Substitutions in a minibinder against a DUF4157 domain

The target is a DUF4157 domain-containing protein from Acidimicrobiia.

Target sequence: MTGLAGGGEGRSGRGGGRGRRRRWQPMWVERADDHVIWVGGPVPPGAAGWTLGSLVIVRRRFASHQLLLAHEAEHVRQWREKGVVGFLAWYLAGYLRGRLLGYNHGAAYRRIPAEIQADWRSRRATGMGATGSPCSG

Starting binder: MSEFFENEFTEEDEEYFQGPKKMTPEQKKALKKFLKKLKKGTVTDEDAEELMRLNAFRKGGYDFYVKFMNILVNSSMSRDEKVKQIKGFLNQ

The predicted pose of the binder on its target:
């Protein structure tokens, strides 16, 4: 009754790639199909990451955060679909509407249509509901 | 932005908004259409987004957004139970 391979052991390169697992690197770049992820790049205070066109920038401690990366990838698609001007107008109009209705910064931010869309689609794609983290989305 | 940036359950944020608590007729119509699609299993991402967006600006709307999201992504809940739960929250 011997057929239990070690399953998860692929190429031995995983062990030899510890530096590639970013223990020793302050920043690096990863490529996805339609965007680039700059881990360790500049991120606005209070944010875990953000997206400019097809460039996703995330703090190092969020480098493997599946939900965050999925969320920012949705913004890549939004930038592509609406174009630079279209996305910025859509995004800022949503924020401004929330502020004009009386919401503070955080509440208005969470109600931006682009953020609602990214949050929904990322959670549906990853299967990660609110039980994955009590933090913002 | 990620959930680590947004405070989904921040009561202080909700205290500033005094918008309407009741659903508009348009919101009720959208909800009815959505629930019919949900029961049939034909809901799209656009359907869910639209309903969440329409409710985001009601008083307490962020609370319903969070609960709505959690119901919809829950793989352990049947479509019929999801419909029942959503109706319960939105009748408050």
């Amino acid at each position: 009754m011997t057929g239990l391979a070690g399953g998860g052991e692929g190429r031995s390169g995983r062990g030899g790639g510890r530096g590639r697992r970013r223990r020793w690197q302050p920043m690096w770049v990863e490529r996805a199909d339609d965007h680039v992820i700059w881990v360790g790049g500049p991120v606005p205070p209070g944010a875990a990451g953000w997206t400019l066109g097809s460039l996703v920038i995330v703090r190092r401690r969020f480098a493997s955060h599946q939900l965050l990366l999925a969320h920012e990838a949705e913004h890549v698609r939004q930038w592509r679909e609406k174009g630079v001007v279209g996305f910025l107008a859509w995004y800022l109009a949503g924020y401004l509407r929330g502020r004009l209705l009386g919401y503070n910064h955080g509440a208005a931010y969470r109600r931006i249509p682009a953020e609602i869309q990214a949050d929904w689609r990322s959670r549906r794609a990853t299967g990660m509901g609110a039980t994955g983290s009590p933090c913002s989305g | 932005m990620s959930e680590f940036f947004e405070n989904e359950f921040t009561e202080e944020d909700e205290e500033y908004f005094q918008g309407p608590k009741k659903m508009t007729p348009e919101q009720k119509k959208a909800l009815k259409k959505f629930l019919k699609k949900l029961k049939k299993g034909t809901v799209t991402d656009e359907d869910a987004e639209e309903l969440m967006r329409l409710n985001a600006f009601r008083k307490g709307g962020y609370d319903f957004y969070v609960k709505f999201m959690n119901i919809l992504v829950n793989s352990s809940m049947s479509r019929d139970e999801k419909v029942k739960q959503i109706k319960g929250f939105l009748n408050q």

All structures and binding outcomes here are computed predictions, with no measured affinities behind them.

1. F9Y+F17Y+V73L. In the starting binder, Phe9 has no lasting contact, Phe17 rests on target Tyr103, and Val73 meets target Trp120 and Arg123. The variant is predicted to be advantageous and becomes the baseline, which later variants build on until one improves on it. The pose shifts, Tyr17 adds target Leu101 and Gly102, and Leu73 adds target Arg124, while Tyr9 stays unengaged. The larger side chains may cover more surface, though their contributions cannot be separated.

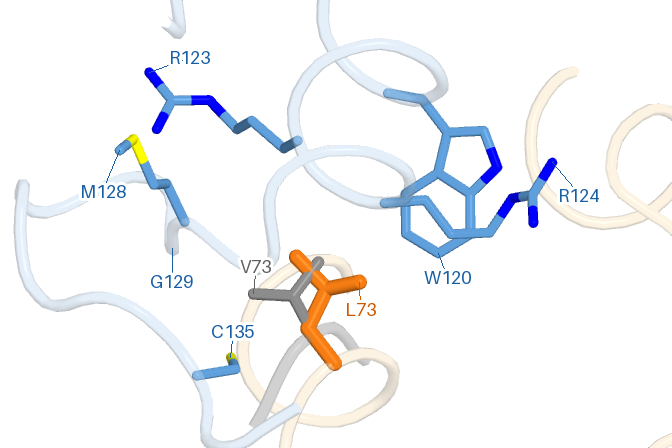
V73L near target Trp120, Arg123 and Arg124, with the old side chain gray, the new one orange and target residues blue. The close-ups each come from a single predicted structure, whose polar contacts are dashed; only those that persist from model to model count as bonds in the text.

2. E6N+R53K+N70Q+S75D. Binder Glu6 pairs with target Arg61, Arg53 lies against target Pro113, Asn70 hydrogen-bonds to the target's Ala130 backbone, and Ser75 is free. Predicted affinity is much lower. Lys53 retains its packing and Asp75 stays free, but the salt bridge and hydrogen bond both disappear. Either loss could contribute.

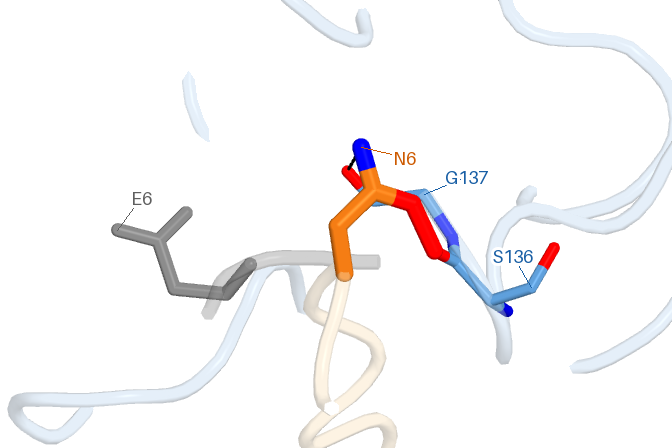
E6N near target Ser136 and Gly137, with the old binder overlaid on the new pose.

3. D45S+E49R+M69D. Binder Asp45 and Glu49 form salt bridges with target Arg124 and Arg121, respectively, and both join Met69 around target Trp120. The combination is predicted to be severely damaging. No reliable pose emerges. Plausibly, Arg49 faces like charge while Asp69 puts a carboxylate where nonpolar packing is needed.

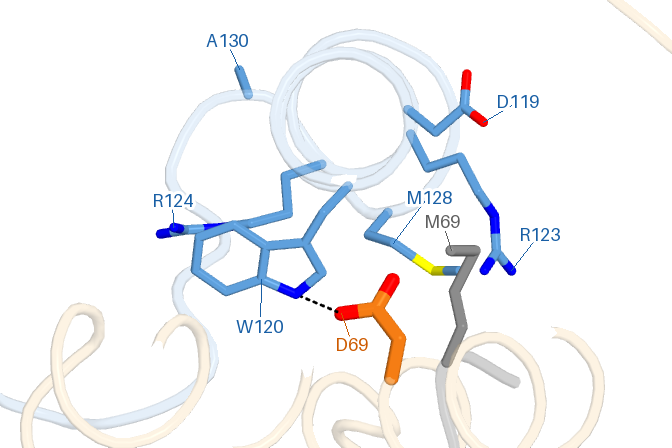
M69D with target Asp119, Trp120 and Arg123.

4. E14D+Y16Q+Y17W+L72M. Binder Glu14 grazes target Asn104, Tyr16 contacts target Tyr103 and Ala107, Tyr17 covers target Leu101 through Tyr103, and Leu72 meets target Trp120. These substitutions are predicted to be tolerated, without displacing the baseline. Asp14 pairs with target Arg111, Trp17 and Met72 preserve most of the packing, and Gln16 makes only glancing contact. Gains and losses may cancel.

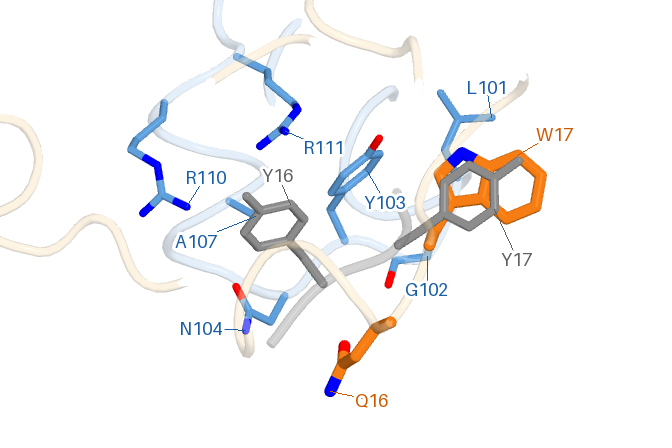
Y17W and Y16Q beside target Leu101, Gly102, Tyr103 and Asn104.

5. E14Q+A48G. Binder Glu14 brushes target Asn104, and Ala48 sits against target Trp120. Predicted affinity falls sharply. Gln14 has no stable partner, Gly48 scarcely reaches the tryptophan, and binder Asp45 stops packing against it. Glycine removes a methyl group and can loosen a helix, although losing the negative charge at position 14 may also matter.

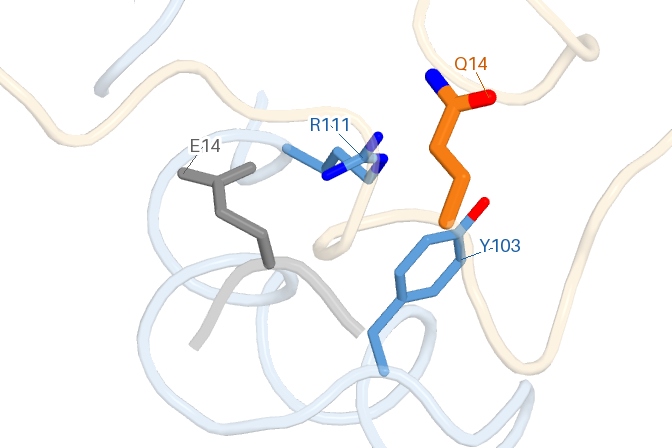
E14Q near target Tyr103 and Arg111, with the old binder superimposed on the new pose.

6. Y16L+F57H. Binder Tyr16 lies on target Tyr103 and Ala107, while Phe57 sits among target Arg97, Leu101, Tyr103 and Arg111. Predicted affinity is essentially unchanged, and the baseline stays. Leu16 makes little contact, and His57 keeps its neighbors except Tyr103. Another flat ring seems able to serve at position 57.

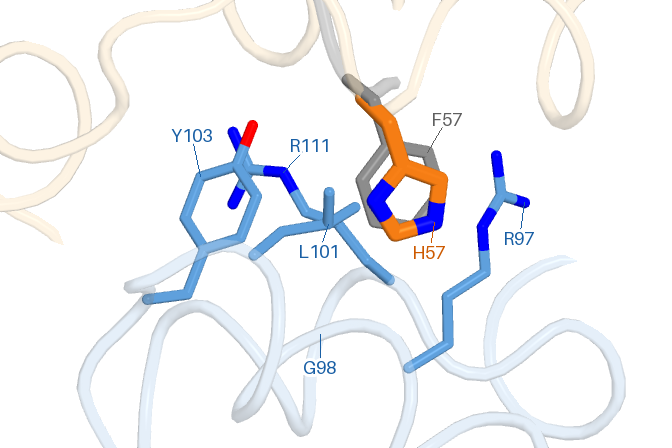
F57H among target Arg97, Leu101, Tyr103 and Arg111.

7. Y16F+Y62H+N70S. Binder Tyr16 touches target Tyr103 and Ala107, Tyr62 leans on target Arg110, and Asn70 bonds to the backbone of target Ala130. The variant is predicted to be tolerated, with no gain to carry forward. His62 adds a hydrogen bond to Arg110, while Phe16 and Ser70 only skim the surface. The Asn70 bond thus appears dispensable here, making it a weaker explanation for variant 2.

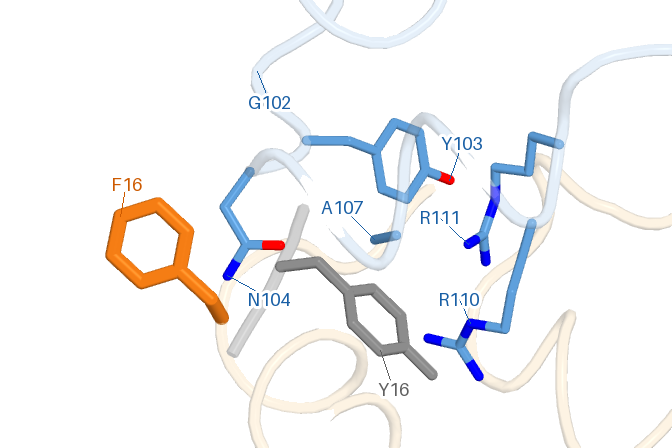
Y16F near target Gly102, Tyr103 and Ala107.

8. E3Q+N7G+F57L. Binder Glu3 contacts target Gly46 and Ala47 and bonds through its backbone to target Tyr109. Asn7 grazes target Gly46, and Phe57 occupies the site by target Arg97. Predicted affinity is lower. Gln3 keeps its backbone bond and Gly7 remains peripheral, but Leu57 no longer packs against target Leu101, Tyr103 or Arg111. A branched side chain may fill this site less well than a ring.

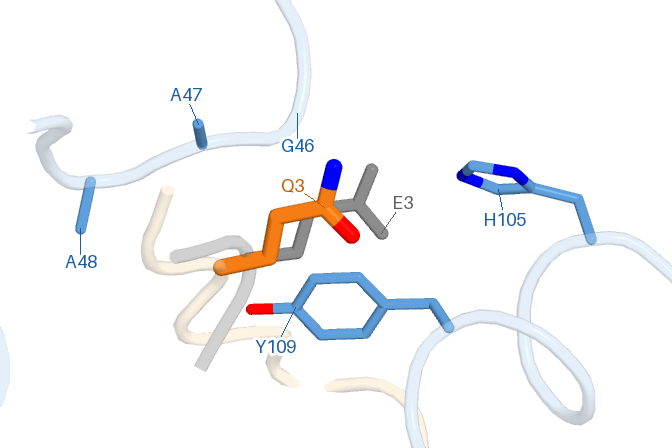
E3Q beside target Gly46, Ala47 and Tyr109.

9. E15G+F57Y+Y62F+M69L. Binder Glu15 is unengaged, Phe57 lies between target Arg97 and Arg111, Tyr62 meets target Arg110, and Met69 touches target Trp120, Arg123 and Ala130. Predicted affinity holds about level, so the baseline remains. In a shifted pose, Tyr57 adds a hydrogen bond to the Arg111 backbone, Phe62 keeps Arg110, and Leu69 keeps Trp120 and Arg123. Gly15 contributes little contact. Conserving aromatic and nonpolar character probably preserves the fit.

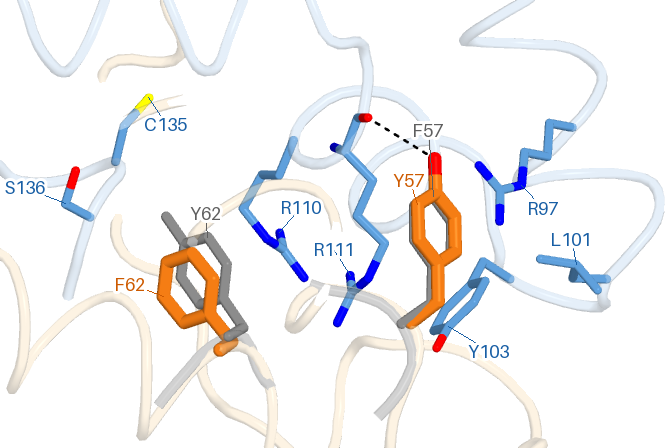
F57Y and Y62F with target Arg97, Leu101, Tyr103, Arg110 and Arg111.

10. M52K+F57K. Binder Met52 covers target Ile116 and Trp120, and Phe57 nestles by target Leu101, flanked by arginines. A steep drop in affinity is predicted. The binder has no dependable placement. Both lysines would bring positive charge into nonpolar contacts on an arginine-rich surface, so either could be responsible.

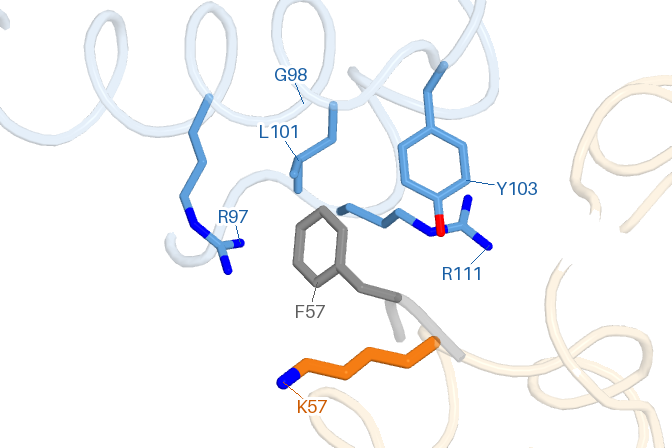
F57K with target Arg97, Leu101, Tyr103 and Arg111.

11. D13F+A48Q. Binder Asp13 lightly touches target Asn104, Gly106 and Arg110, and Ala48 abuts target Trp120. This pair is predicted to be strongly damaging. Phe13 packs against Arg110 and Gln48 still meets Trp120, but the pose moves and binder Met52 and Tyr65 lose target Ile116. Together with variant 5, this suggests that alanine is the size that fits position 48, though both variants also remove an acid.

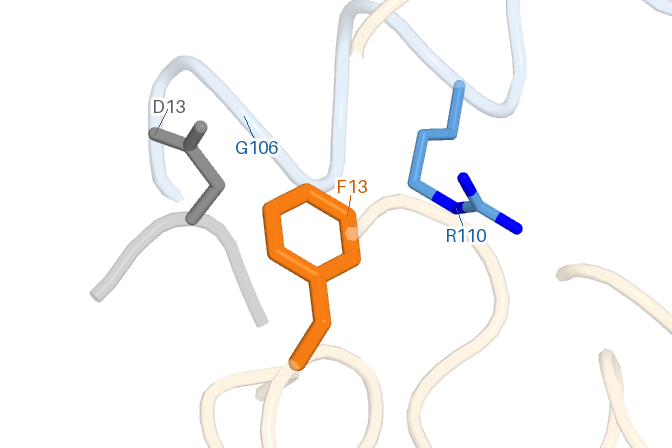
D13F near target Gly106 and Arg110, with the old binder laid over the new pose.

12. E6M+N7T+E46K+E49Y. Binder Glu6 pairs with target Arg61, and Asn7 brushes target Gly46. Glu46 and Glu49 both pair with target Arg121, and Glu49 also contacts target Gln117 and Trp120. The variant has lower predicted affinity. Those salt bridges vanish, Met6 and Thr7 make only faint contact, and Tyr49 leaves Trp120 to lie on target Pro113, Ile116 and Gln117. Removing several acids while adding a lysine probably suits this basic surface poorly.

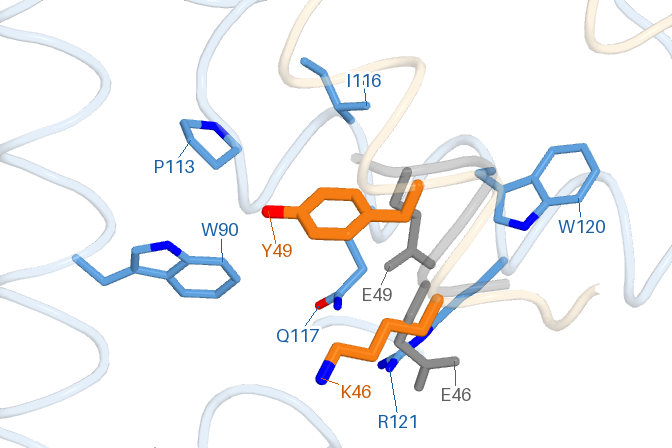
E49Y and E46K near target Pro113, Ile116, Gln117, Trp120 and Arg121.

13. E3D+Q18R+E49V+R53I. Binder Glu3 contacts target Gly46, Ala47 and Tyr109, and Gln18 grazes target Tyr103. Glu49 engages target Gln117, Trp120 and Arg121, while Arg53 meets target Pro113. Predicted affinity is higher, and this becomes the baseline. The pose shifts, leaving Asp3 only lightly engaged, while Arg18 bonds to the backbone of target Leu100 and Leu101. Val49 keeps Gln117 and Trp120, and Ile53 adds target Ile116. The Glu49 salt bridge is evidently not essential, perhaps because compact nonpolar packing compensates.

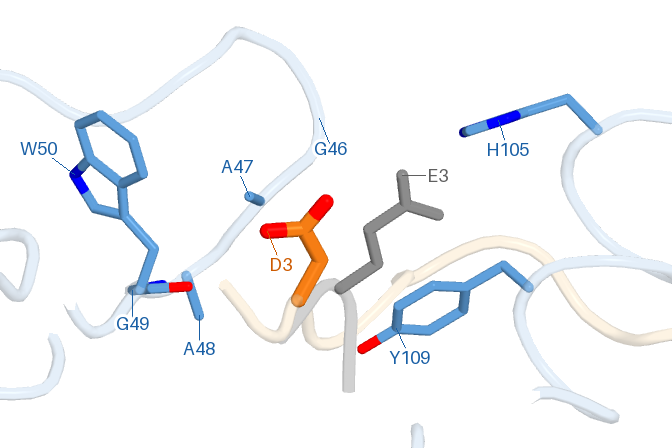
E3D near target Gly46, Ala47 and Tyr109.

14. F4H+R58Q. Binder Phe4 now packs among target Leu68, His71, Pro134 and Cys135, and Arg58 bonds through its backbone to target Tyr103. The substitutions are predicted to be damaging. Gln58 retains that bond, whereas His4 loses all stable contact, and binder Asn7 and Tyr9 also lose interactions. The more polar ring likely fails to anchor the N-terminal loop.

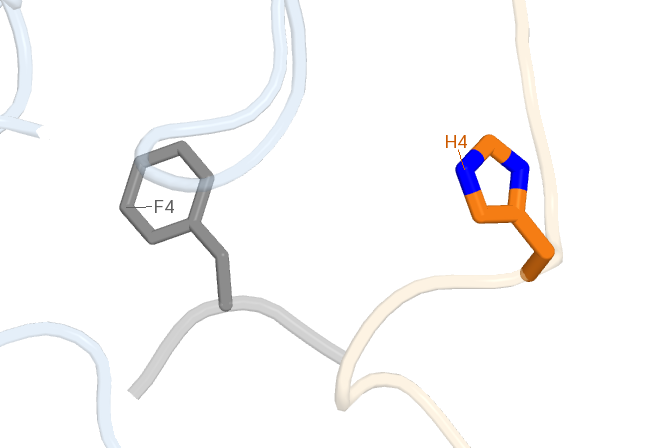
F4H, with the old binder overlaid on the new pose and no target residue near enough to draw.

15. D3E+Y17W+D45T. Binder Asp3 skims target Tyr109 and Glu115, Tyr17 rests on target Leu101 and Tyr103, and Asp45 hydrogen-bonds to target Trp120 and pairs with target Arg124. Predicted affinity is far lower. In the altered pose, Glu3 approaches the like charge of target Asp119, Trp17 moves to target Arg110, and Thr45 loses both polar interactions. Glu3 and Trp17 were compatible with earlier variants, so suspicion falls on losing Asp45, without establishing it as the cause.

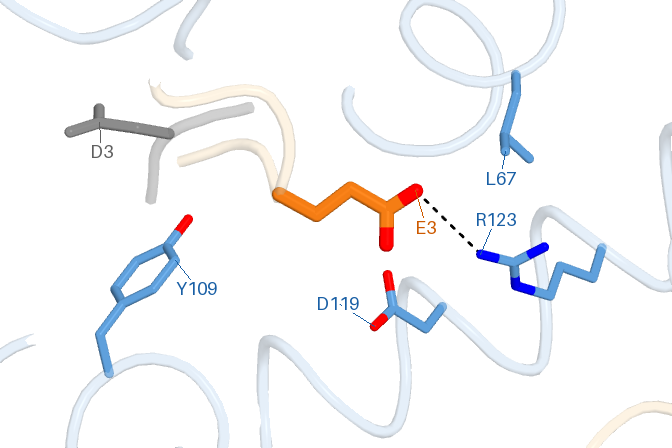
D3E near target Tyr109, Asp119 and Arg123, with the old binder superimposed on the new pose.

16. Y65R+L72M. Binder Tyr65 lies against target Ile116 and hydrogen-bonds to target Asp119, while Leu72 contacts target Trp120. The pair is predicted to be advantageous and replaces the baseline. Arg65 keeps Ile116 and bonds to the backbone of target Arg110 instead, and Met72 stays on Trp120. Binder Phe57 gains target Gly94 and Gly98, although Arg18 loses some contacts. The new bond and closer seating of Phe57 may explain the gain, but neither substitution is tested alone.

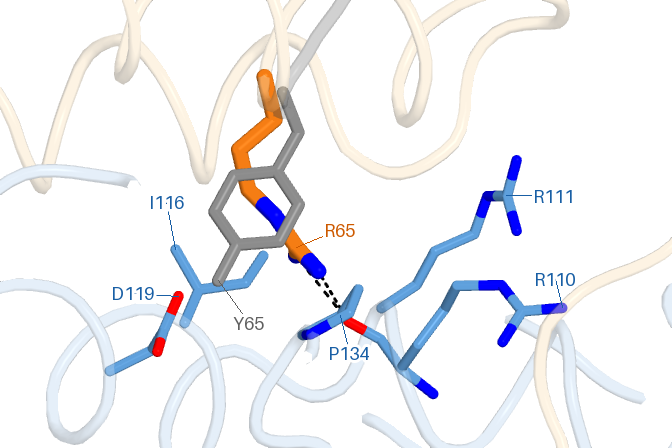
Y65R among target Arg110, Arg111, Ile116 and Asp119.

Variant 16 is the best design overall, with a confidently modelled interface and much higher predicted affinity than the starting binder. It carries F9Y+F17Y+V73L, E3D+Q18R+E49V+R53I and Y65R+L72M.

Final binder: MSDFFENEYTEEDEEYYRGPKKMTPEQKKALKKFLKKLKKGTVTDEDAVELMILNAFRKGGYDFRVKFMNIMLNSSMSRDEKVKQIKGFLNQ

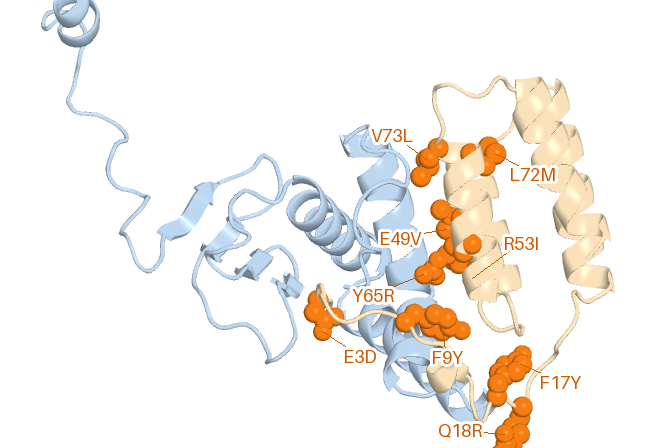
The final complex, with the target pale blue, the binder pale orange and side chains that differ from the start as orange spheres.

Because substitutions come in groups, the preferences of individual positions are inferred. The predictions favor a nonpolar face around target Trp120, Ile116 and Pro113, made of a small Ala48 together with Val49, Met52, Ile53 and Leu73, plus methionine or leucine at binder positions 69 and 72. Binder Asp45 borders this patch, bonding to target Trp120 and Arg124.

They also favor an aromatic ring at binder position 57, between target Arg97, Leu101 and Arg111, and Phe4 as an anchor near target Leu68. Rings at binder positions 17 and 62 cover target Leu101 and Tyr103, and Arg110, respectively. Acids at binder positions 13 and 14 complement target Arg110 and Arg111, and binder Arg65 fits where it can reach target backbone. Binder position 16 accepts varied side chains.

The predictions argue against charge at binder positions 52, 57 and 69, shrinking or enlarging Ala48, making position 4 polar, replacing Asp45, and placing positive charge opposite target Arg121.